Target, a protein containing a 4Fe-4S dicluster domain, from the Terrabacteria group: MAKFLVKFNVDKCKGCELCVSVCPKNILAISTTEVNAKGYHPASITDMDSCIGCASCATICPDCVISIYAE

Starting antibody Fv, numbered sequentially along each chain: VH: EVQLVQSGAEVKKPGDSLKISCKGSGYTSTNVFIGWVRQKPGKGLEWMGIIYVDAGAKRYSPSSLGQVSISVDKSISTAYLQWSSLKASDTAMYYCARLKVSISGLLLSRYFDYWGQGTLVTVSS VL: QSVLTQPPSVSAAPGQKVTISCSGSNSNIGKRYVSWYQQLPETAPKLLIYENNQRPSGIPDRFSGSKSGTSATLGITGLQTGDEADYYCGTFDLSSAEYVFGTGTKVTVL

Here is the predicted structure of the unmutated complex.
Amino acid sequence: MAKFLVKFNVDKCKGCELCVSVCPKNILAISTTEVNAKGYHPASITDMDSCIGCASCATICPDCVISIYAE
Amino acid sequence: EVQLVQSGAEVKKPGDSLKISCKGSGYTSTNVFIGWVRQKPGKGLEWMGIIYVDAGAKRYSPSSLGQVSISVDKSISTAYLQWSSLKASDTAMYYCARLKVSISGLLLSRYFDYWGQGTLVTVSS
Amino acid sequence: QSVLTQPPSVSAAPGQKVTISCSGSNSNIGKRYVSWYQQLPETAPKLLIYENNQRPSGIPDRFSGSKSGTSATLGITGLQTGDEADYYCGTFDLSSAEYVFGTGTKVTVL
């Protein structure tokens, strides 16, 4: 069973929520507590173990914030 | 089998509106992106943008942003490319294509695996 | 938009080999898979090579791909008149977050 690691380059994120809208597992959200250097609330993942590795989030991101690795 | 069938050729005048379509079949809508690719007369392929069919999330190339609108009606598996006011410079062949996305080895793999037949748009003054 | 540079044209006699280069950068070819597309006259592009060197079903093994550093190469052996087409490389560019196509190469069979 493949597991996936999702990483965010939070300082590049502008909080546009595109990645949230394309996640089939609904495990992405804009952080309510973290603010990056430019004043945005960045994207985060709420349940890493549920990721299926589809990479839709990385594909739609206009700022290349998201990296996905298979383990 | 996967098919992308596009609407027919269009002859228009500057200032006209236009909406062209790309109907997909032979695949499920999960993790499906449709891209639009422009080819001006005698020129190469130029990516215009992509749309996620299921949720309608979309993004444009810099040259297309503010110039066209990409949309989808997922109930009929159809993506659209739309102009509110055509220019002569919009004369081109327009292709839709499915963007295949996966993790292969240690890298994201992204390529256009199926292409529509193209819609020729001619805008003449 | 970032540019993947290809020679404008290449030519060879039937049965010979041609190679088509595609020059990019560390933000695209250097870090991402390369695909190749064939566009026969008056037709839509078709996927020819994906993931640097993989052939989809129905593509004969006389078409091959490779990548080294920030450059990719398409090889066509046993050249046939039916191979006269425009060929485009393509990859994702991390610096602009865009898919980019090469400038295109016309193959002529002499």

No experiment stands behind these structures or binding outcomes; all are computed predictions.

## Step 1

Q: Does heavy-chain N31A/F33L/I50L/V101I impair binding?

A: Yes, predicted binding is severely impaired, so the starting design remains the incumbent, the best so far. There, heavy-chain F33 rests against target helix residues S56, T59 and I60, and V101 meets target A55, while heavy-chain N31 and I50 only graze the surface. The variant cannot be placed reliably. Losing the aromatic ring may matter, but no edit is isolated.

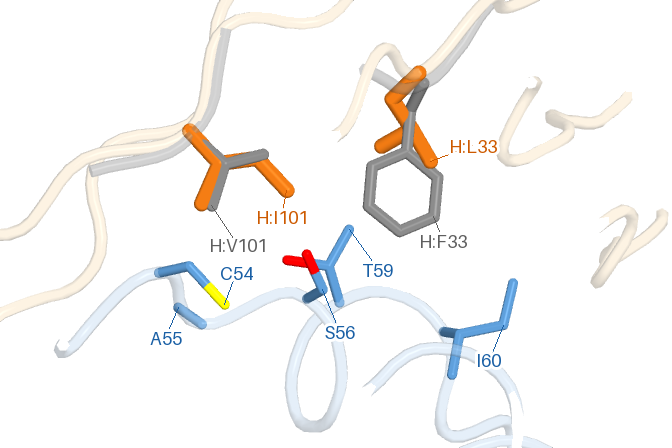
Heavy-chain V101I/F33L overlaid on the earlier pose near target A55, S56, T59 and I60, with old side chains gray, new ones orange and target residues blue. In every panel, a dashed line is a polar contact in that particular model; a bond that most other predictions lack is treated as absent in the text.

## Step 2

Q: Does heavy-chain Y52F with light-chain L94S strengthen binding?

A: Yes, modelled binding strengthens, and both edits carry forward. Without its hydroxyl, heavy-chain residue 52 loses a hydrogen bond to the target V22 backbone but still lies against V22 and S56, suggesting that the ring suffices. Heavy-chain A55 gains contact with target S21. Light-chain residue 94 just brushes target C64 either way.

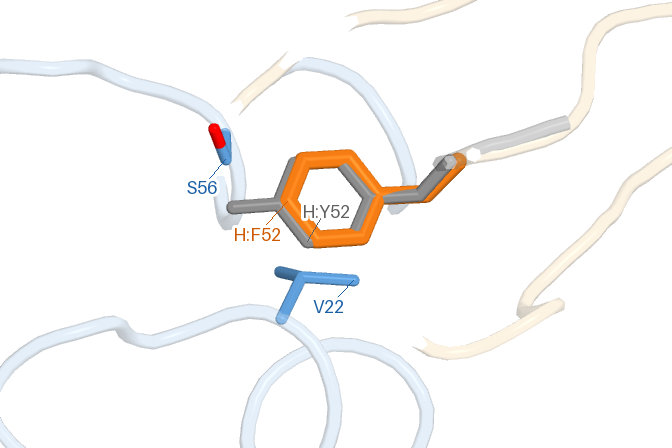
Heavy-chain Y52F beside target V22 and S56.

## Step 3

Q: Stronger or weaker: heavy-chain G105P/L106Y with light-chain S94K/Y99W?

A: Stronger, by prediction, and this becomes the incumbent. Heavy-chain Y106 keeps leucine's contact with target strand residue A70 and adds a backbone-to-backbone hydrogen bond, perhaps helped by proline stiffening the loop. The larger light-chain W99 reaches target T59, while light-chain K94 stays peripheral. Heavy-chain R110 gains a hydrogen bond to target T59 and light-chain F92 meets target C64, though packing at target S21 fades.

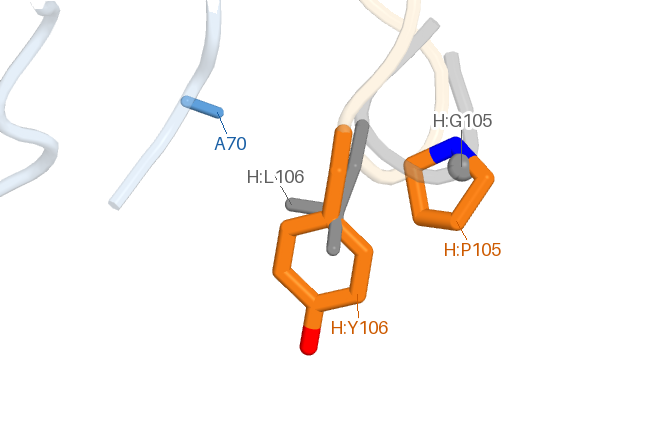
Heavy-chain G105P/L106Y beside target A70.

## Step 4

Q: Good or bad for binding: heavy-chain F52D/I103R?

A: Very bad in the model, and the incumbent stays. Heavy-chain F52 had covered target V22 and S56, and I103 had nestled against target F4, I68 and A70. No dependable pose emerges. Both edits put charges against largely nonpolar surfaces, where shedding water is probably costly.

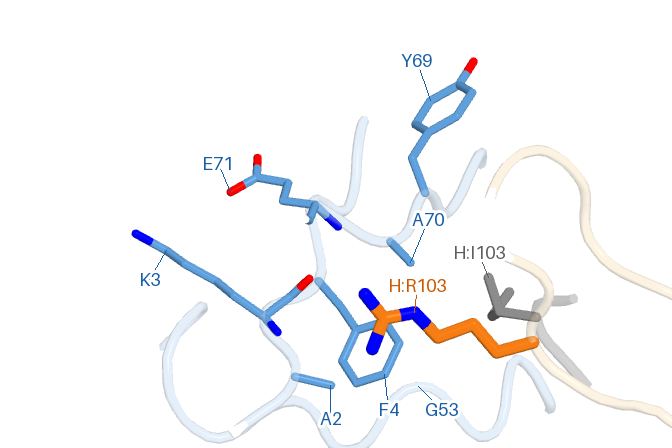
Heavy-chain I103R overlaid on the earlier pose near target F4, G53 and A70.

## Step 5

Q: Is heavy-chain F33M/F52Y/I103V/Y106M a gain-of-binding variant?

A: No, it loses much of its predicted binding and is dropped. The edits remove rings facing the target's S56–I60 helix and A70, shorten the side chain at target F4 and I68, and restore a hydroxyl near target V22. The new pose is uncertain, but several modest losses of fit may add up.

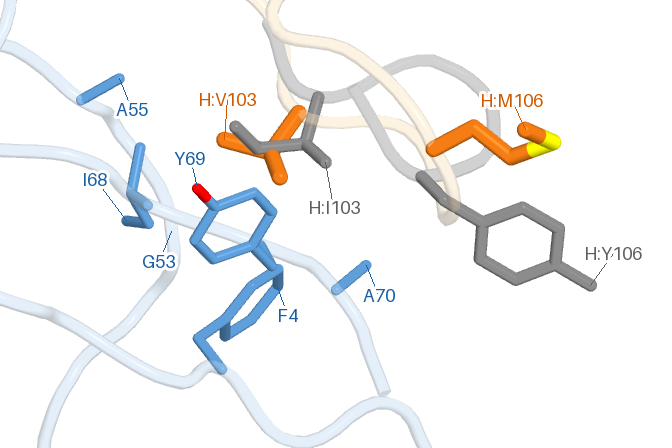
Heavy-chain I103V/Y106M near target F4, I68 and A70.

## Step 6

Q: What happens to binding with heavy-chain I50V/A55D?

A: It is predicted to fall sharply, so neither edit is kept. Valine trims heavy-chain I50, which leans on target T59, and aspartate puts a charge where heavy-chain A55 skims target S21. With no trustworthy pose for the variant, these small contacts do not explain so large a loss.

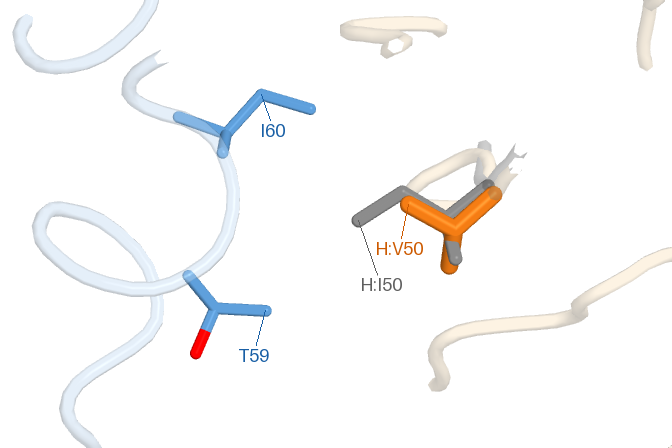
Heavy-chain I50V overlaid on the earlier pose beside target T59 and I60.

## Step 7

Q: Does heavy-chain F33Q/V101N impair binding?

A: Yes, computed binding suffers greatly, and the incumbent holds. Polar amides replace the ring against target S56, T59 and I60 and the valine against target A55. The model finds no convincing arrangement, plausibly because nonpolar coverage of this patch is lost.

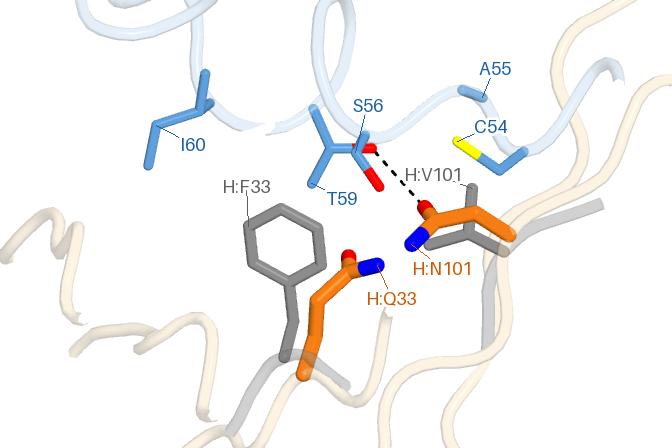
Heavy-chain F33Q/V101N near target A55, S56, T59 and I60.

## Step 8

Q: Does heavy-chain Y106G with light-chain K94L strengthen binding?

A: No, predicted binding gets weaker, and the pair is discarded. Glycine retains neither tyrosine's packing nor its backbone hydrogen bond with target A70. Heavy-chain V101 also leaves target A55, and R110 loses its bond to target T59. Light-chain residue 94 still only brushes target C64, so the heavy-chain edit seems the likelier cause.

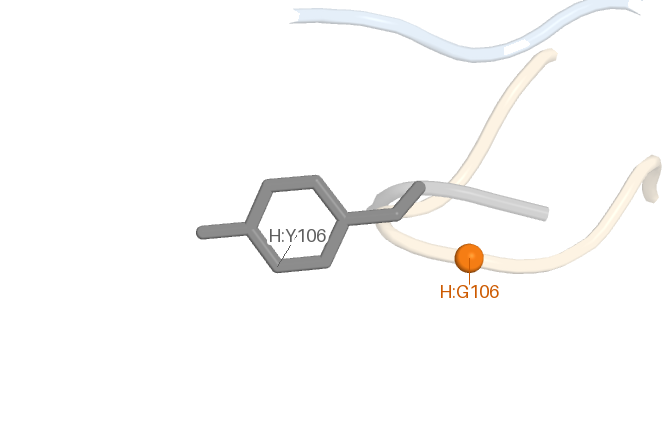
Heavy-chain Y106G, with the old binder overlaid on the new pose.

## Step 9

Q: Stronger or weaker: heavy-chain F52L/Y106H?

A: Neither; the predictions are about equal, and the incumbent stays. Leucine holds target V22 but not S56, while histidine keeps the backbone bond to target A70 without the packing. Heavy-chain N31 gains contact with target C54. Smaller side chains seem tolerable here when those contacts survive.

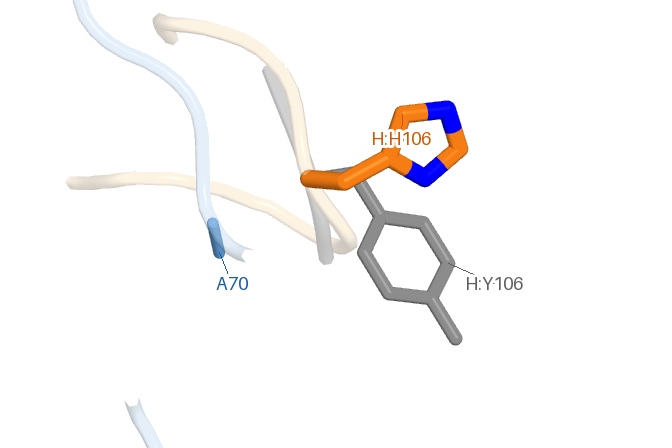
Heavy-chain Y106H beside target A70.

## Step 10

Q: Good or bad for binding: heavy-chain A55R/R59Y?

A: Bad by a wide predicted margin, so neither carries forward. Heavy-chain R59 had hydrogen-bonded to the backbone of target T59 and I60 and lain along I60, C61 and P62; tyrosine keeps only P62. Arginine probably suits the exposed carbonyls at this helix end. Heavy-chain R55 gains a bond to the target S21 backbone, but target T59 also loses its bond from heavy-chain R110 and its contact with light-chain W99.

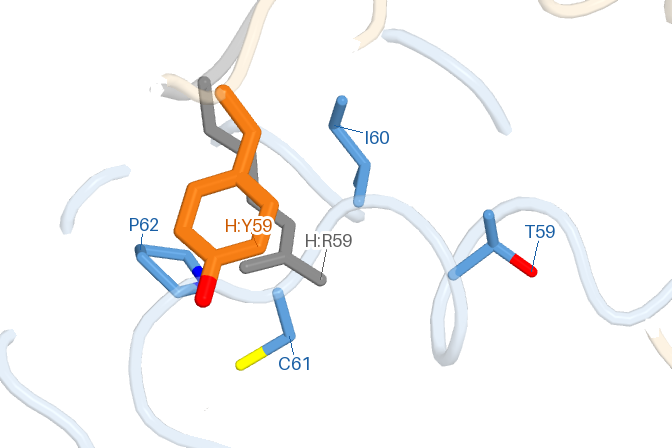
Heavy-chain R59Y beside target T59, I60, C61 and P62.

## Step 11

Q: Is heavy-chain V101N/I103M a gain-of-binding variant?

A: No, it loses binding in the model and is set aside. Asparagine adds hydrogen bonds to target S56, T59 and the C54 backbone, while heavy-chain R110 loses its own to T59. Methionine keeps target F4 and I68 but trades A70 for G53. The new bonds may not repay the cost of burying an amide, or flexible methionine may fit less well.

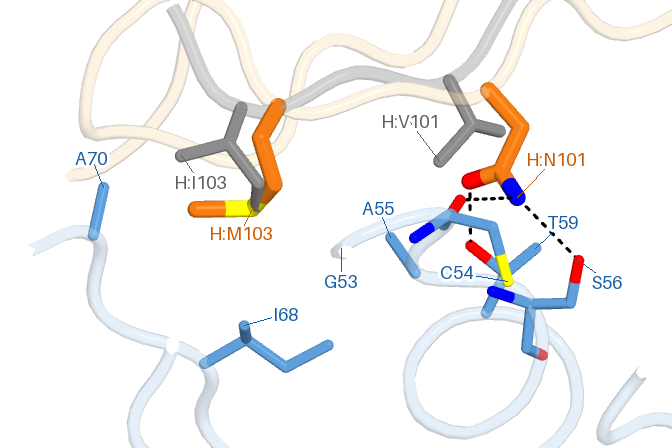
Heavy-chain V101N/I103M near target G53, C54, S56, T59 and I68.

## Step 12

Q: What happens to binding with heavy-chain I103P/Y106W?

A: It is expected to drop steeply, leaving the incumbent in place. Proline touches target F4 and G53 but gives up I68 and A70. Tryptophan loses both the packing and the backbone bond at target A70, and heavy-chain R110 no longer bonds to target T59. A constrained backbone and a bulkier ring may together pull the loop off the target strand.

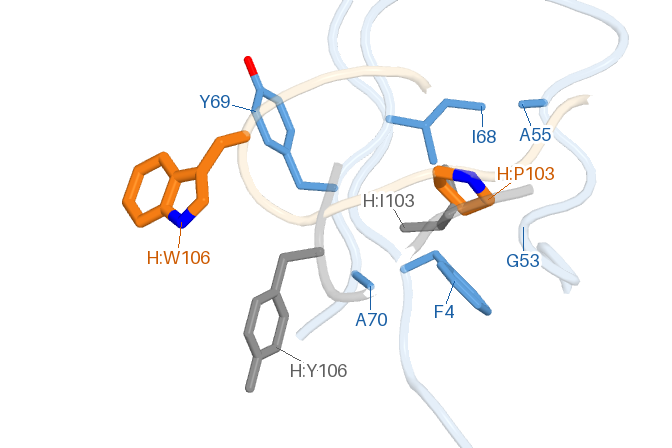
Heavy-chain I103P/Y106W near target F4, G53, I68 and A70.

## Step 13

Q: Does heavy-chain R59K/I103Y/P105N/Y106G impair binding?

A: Yes, modelled binding is impaired, and the edits are dropped. Lysine still bonds to the target backbone, now at T59 and C61. Heavy-chain Y103 bonds to the target G53 backbone but leaves I68, and heavy-chain N105 has no lasting contact. Glycine keeps the backbone bond to target A70 this time, so that bond does not require tyrosine. Lost packing may explain the decline, including that of light-chain F92 and W99.

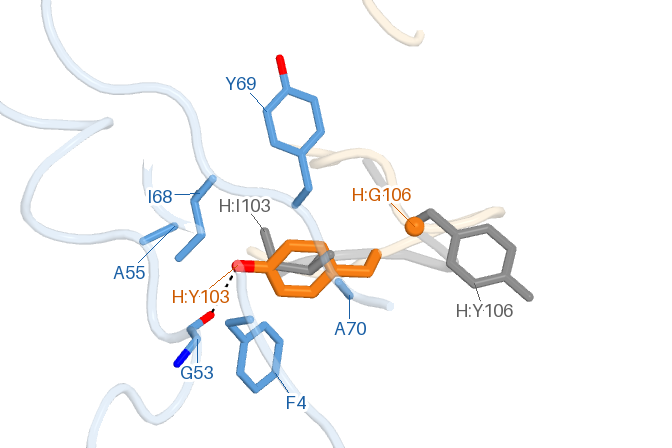
Heavy-chain I103Y/Y106G near target F4, G53, I68 and A70.

## Step 14

Q: Does heavy-chain F52Y/I103T strengthen binding?

A: No, predicted binding gets much weaker, and the incumbent stands. Tyrosine bonds to the target V22 backbone but loses S56. Threonine keeps target F4 and I68 and bonds to the G53 backbone, but loses A70. The heavy-chain R110 bond to target T59 also goes. Added hydroxyls appear a poor exchange for nonpolar fit, though the contacts hardly explain the size of the drop.

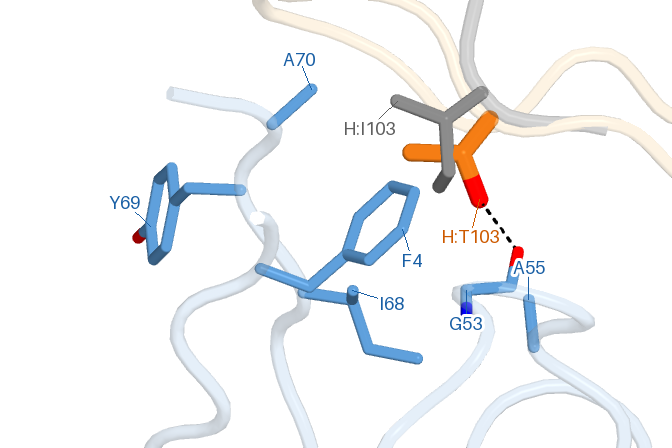
Heavy-chain I103T near target F4, G53, I68 and A70.

## Step 15

Q: Stronger or weaker: heavy-chain D54N/R110G?

A: Stronger in the prediction, making this the incumbent. Heavy-chain residue 54 has no stable contact before or after, and glycine gives up arginine's bond and packing with target T59. Heavy-chain V101 now meets that threonine, I50 shifts from it to target I60, and heavy-chain A55 regains target S21, although I103 leaves target F4. Removing arginine's bulk may let its neighbours settle, but either edit could be responsible. Its hydrogen bond, lost in several poorer variants, appears dispensable.

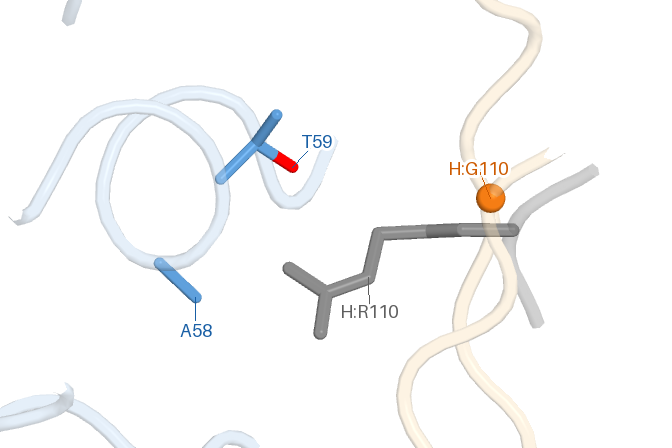
Heavy-chain R110G near target A58 and T59.

## Step 16

Q: Good or bad for binding: heavy-chain F33R/F52Y/P105I/L108Y?

A: Very bad, as computed, and nothing is kept. A charge replaces the ring on target S56, T59 and I60, and a larger side chain replaces the leucine on target A58. The hydroxyl returns near target V22, and the loop loses its proline beside target I68–A70. No reliable pose results, as with the earlier replacements of heavy-chain F33, making that edit a suspect.

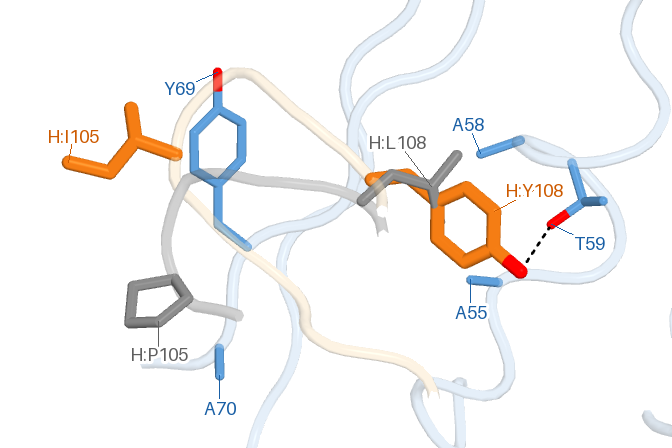
Heavy-chain P105I/L108Y near target A58, T59, Y69 and A70.

## Step 17

Q: Is heavy-chain R59G/L99F a gain-of-binding variant?

A: No, the predicted loss is large, and the incumbent remains. Glycine removes the side chain that bonds to the target T59 and I60 backbone and rests on I60 and P62. Phenylalanine adds bulk where heavy-chain L99 grazes target T59. The pose is unresolved, so lost anchoring and crowding are both possible.

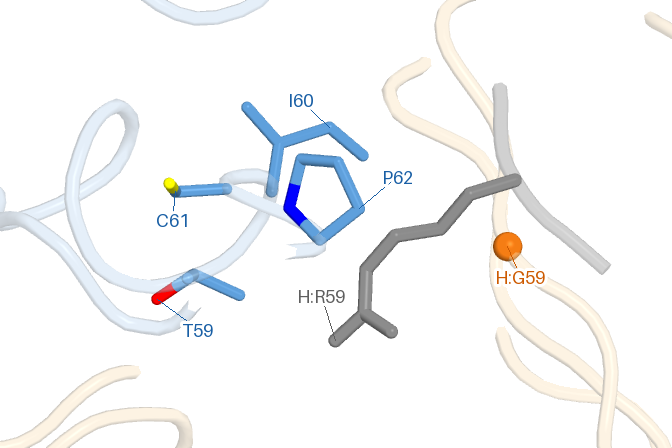
Heavy-chain R59G near target T59, I60, C61 and P62.

## What the target wants

The best design comes from step 15 and is predicted to bind far better than the start, with a confidently modelled interface. It carries heavy-chain Y52F/D54N/G105P/L106Y/R110G and light-chain L94K/Y99W.

Final sequence: VH: EVQLVQSGAEVKKPGDSLKISCKGSGYTSTNVFIGWVRQKPGKGLEWMGIIFVNAGAKRYSPSSLGQVSISVDKSISTAYLQWSSLKASDTAMYYCARLKVSISPYLLSGYFDYWGQGTLVTVSS VL: QSVLTQPPSVSAAPGQKVTISCSGSNSNIGKRYVSWYQQLPETAPKLLIYENNQRPSGIPDRFSGSKSGTSATLGITGLQTGDEADYYCGTFDKSSAEWVFGTGTKVTVL

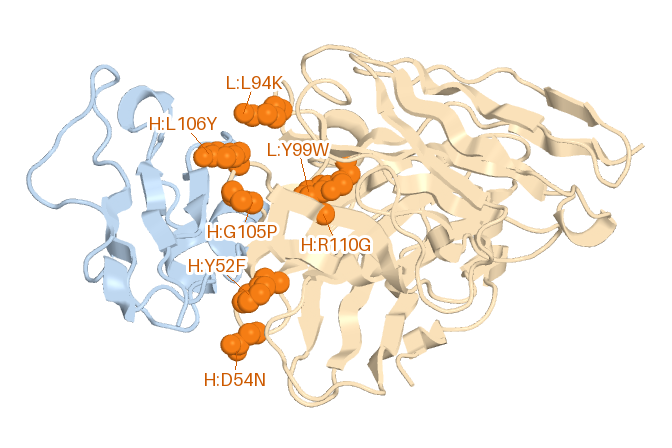
The final complex, with the target pale blue, the binder pale orange and side chains that differ from the start as orange spheres.

Because every step combines edits, preferences at single positions are inferences. The predictions favor nonpolar coverage of the target's S56–I60 helix, with phenylalanine at heavy-chain 33, aliphatic heavy-chain I50, A57, V101 and L108, and light-chain W99. At the helix end they favor heavy-chain R59 as a hydrogen-bond donor to the backbone, with light-chain A97 and F92 covering target P62 and C64.

Target V22 is best matched by a nonpolar heavy-chain residue 52, phenylalanine or possibly leucine, and target S21 by the small heavy-chain A55. Along the target's I68–A70 strand, the predictions favor heavy-chain I103, P105 and Y106, with histidine a possible substitute at 106. In the final model, I103 rests on target A55 and I68, and Y106 on target Y69.

The predictions argue against replacing heavy-chain F33, R59 or I103, placing charges at heavy-chain 52 or 55, and using glycine or tryptophan at heavy-chain 106. They accommodate glycine at heavy-chain 110, and generally favor close nonpolar fit over extra side-chain hydrogen bonds.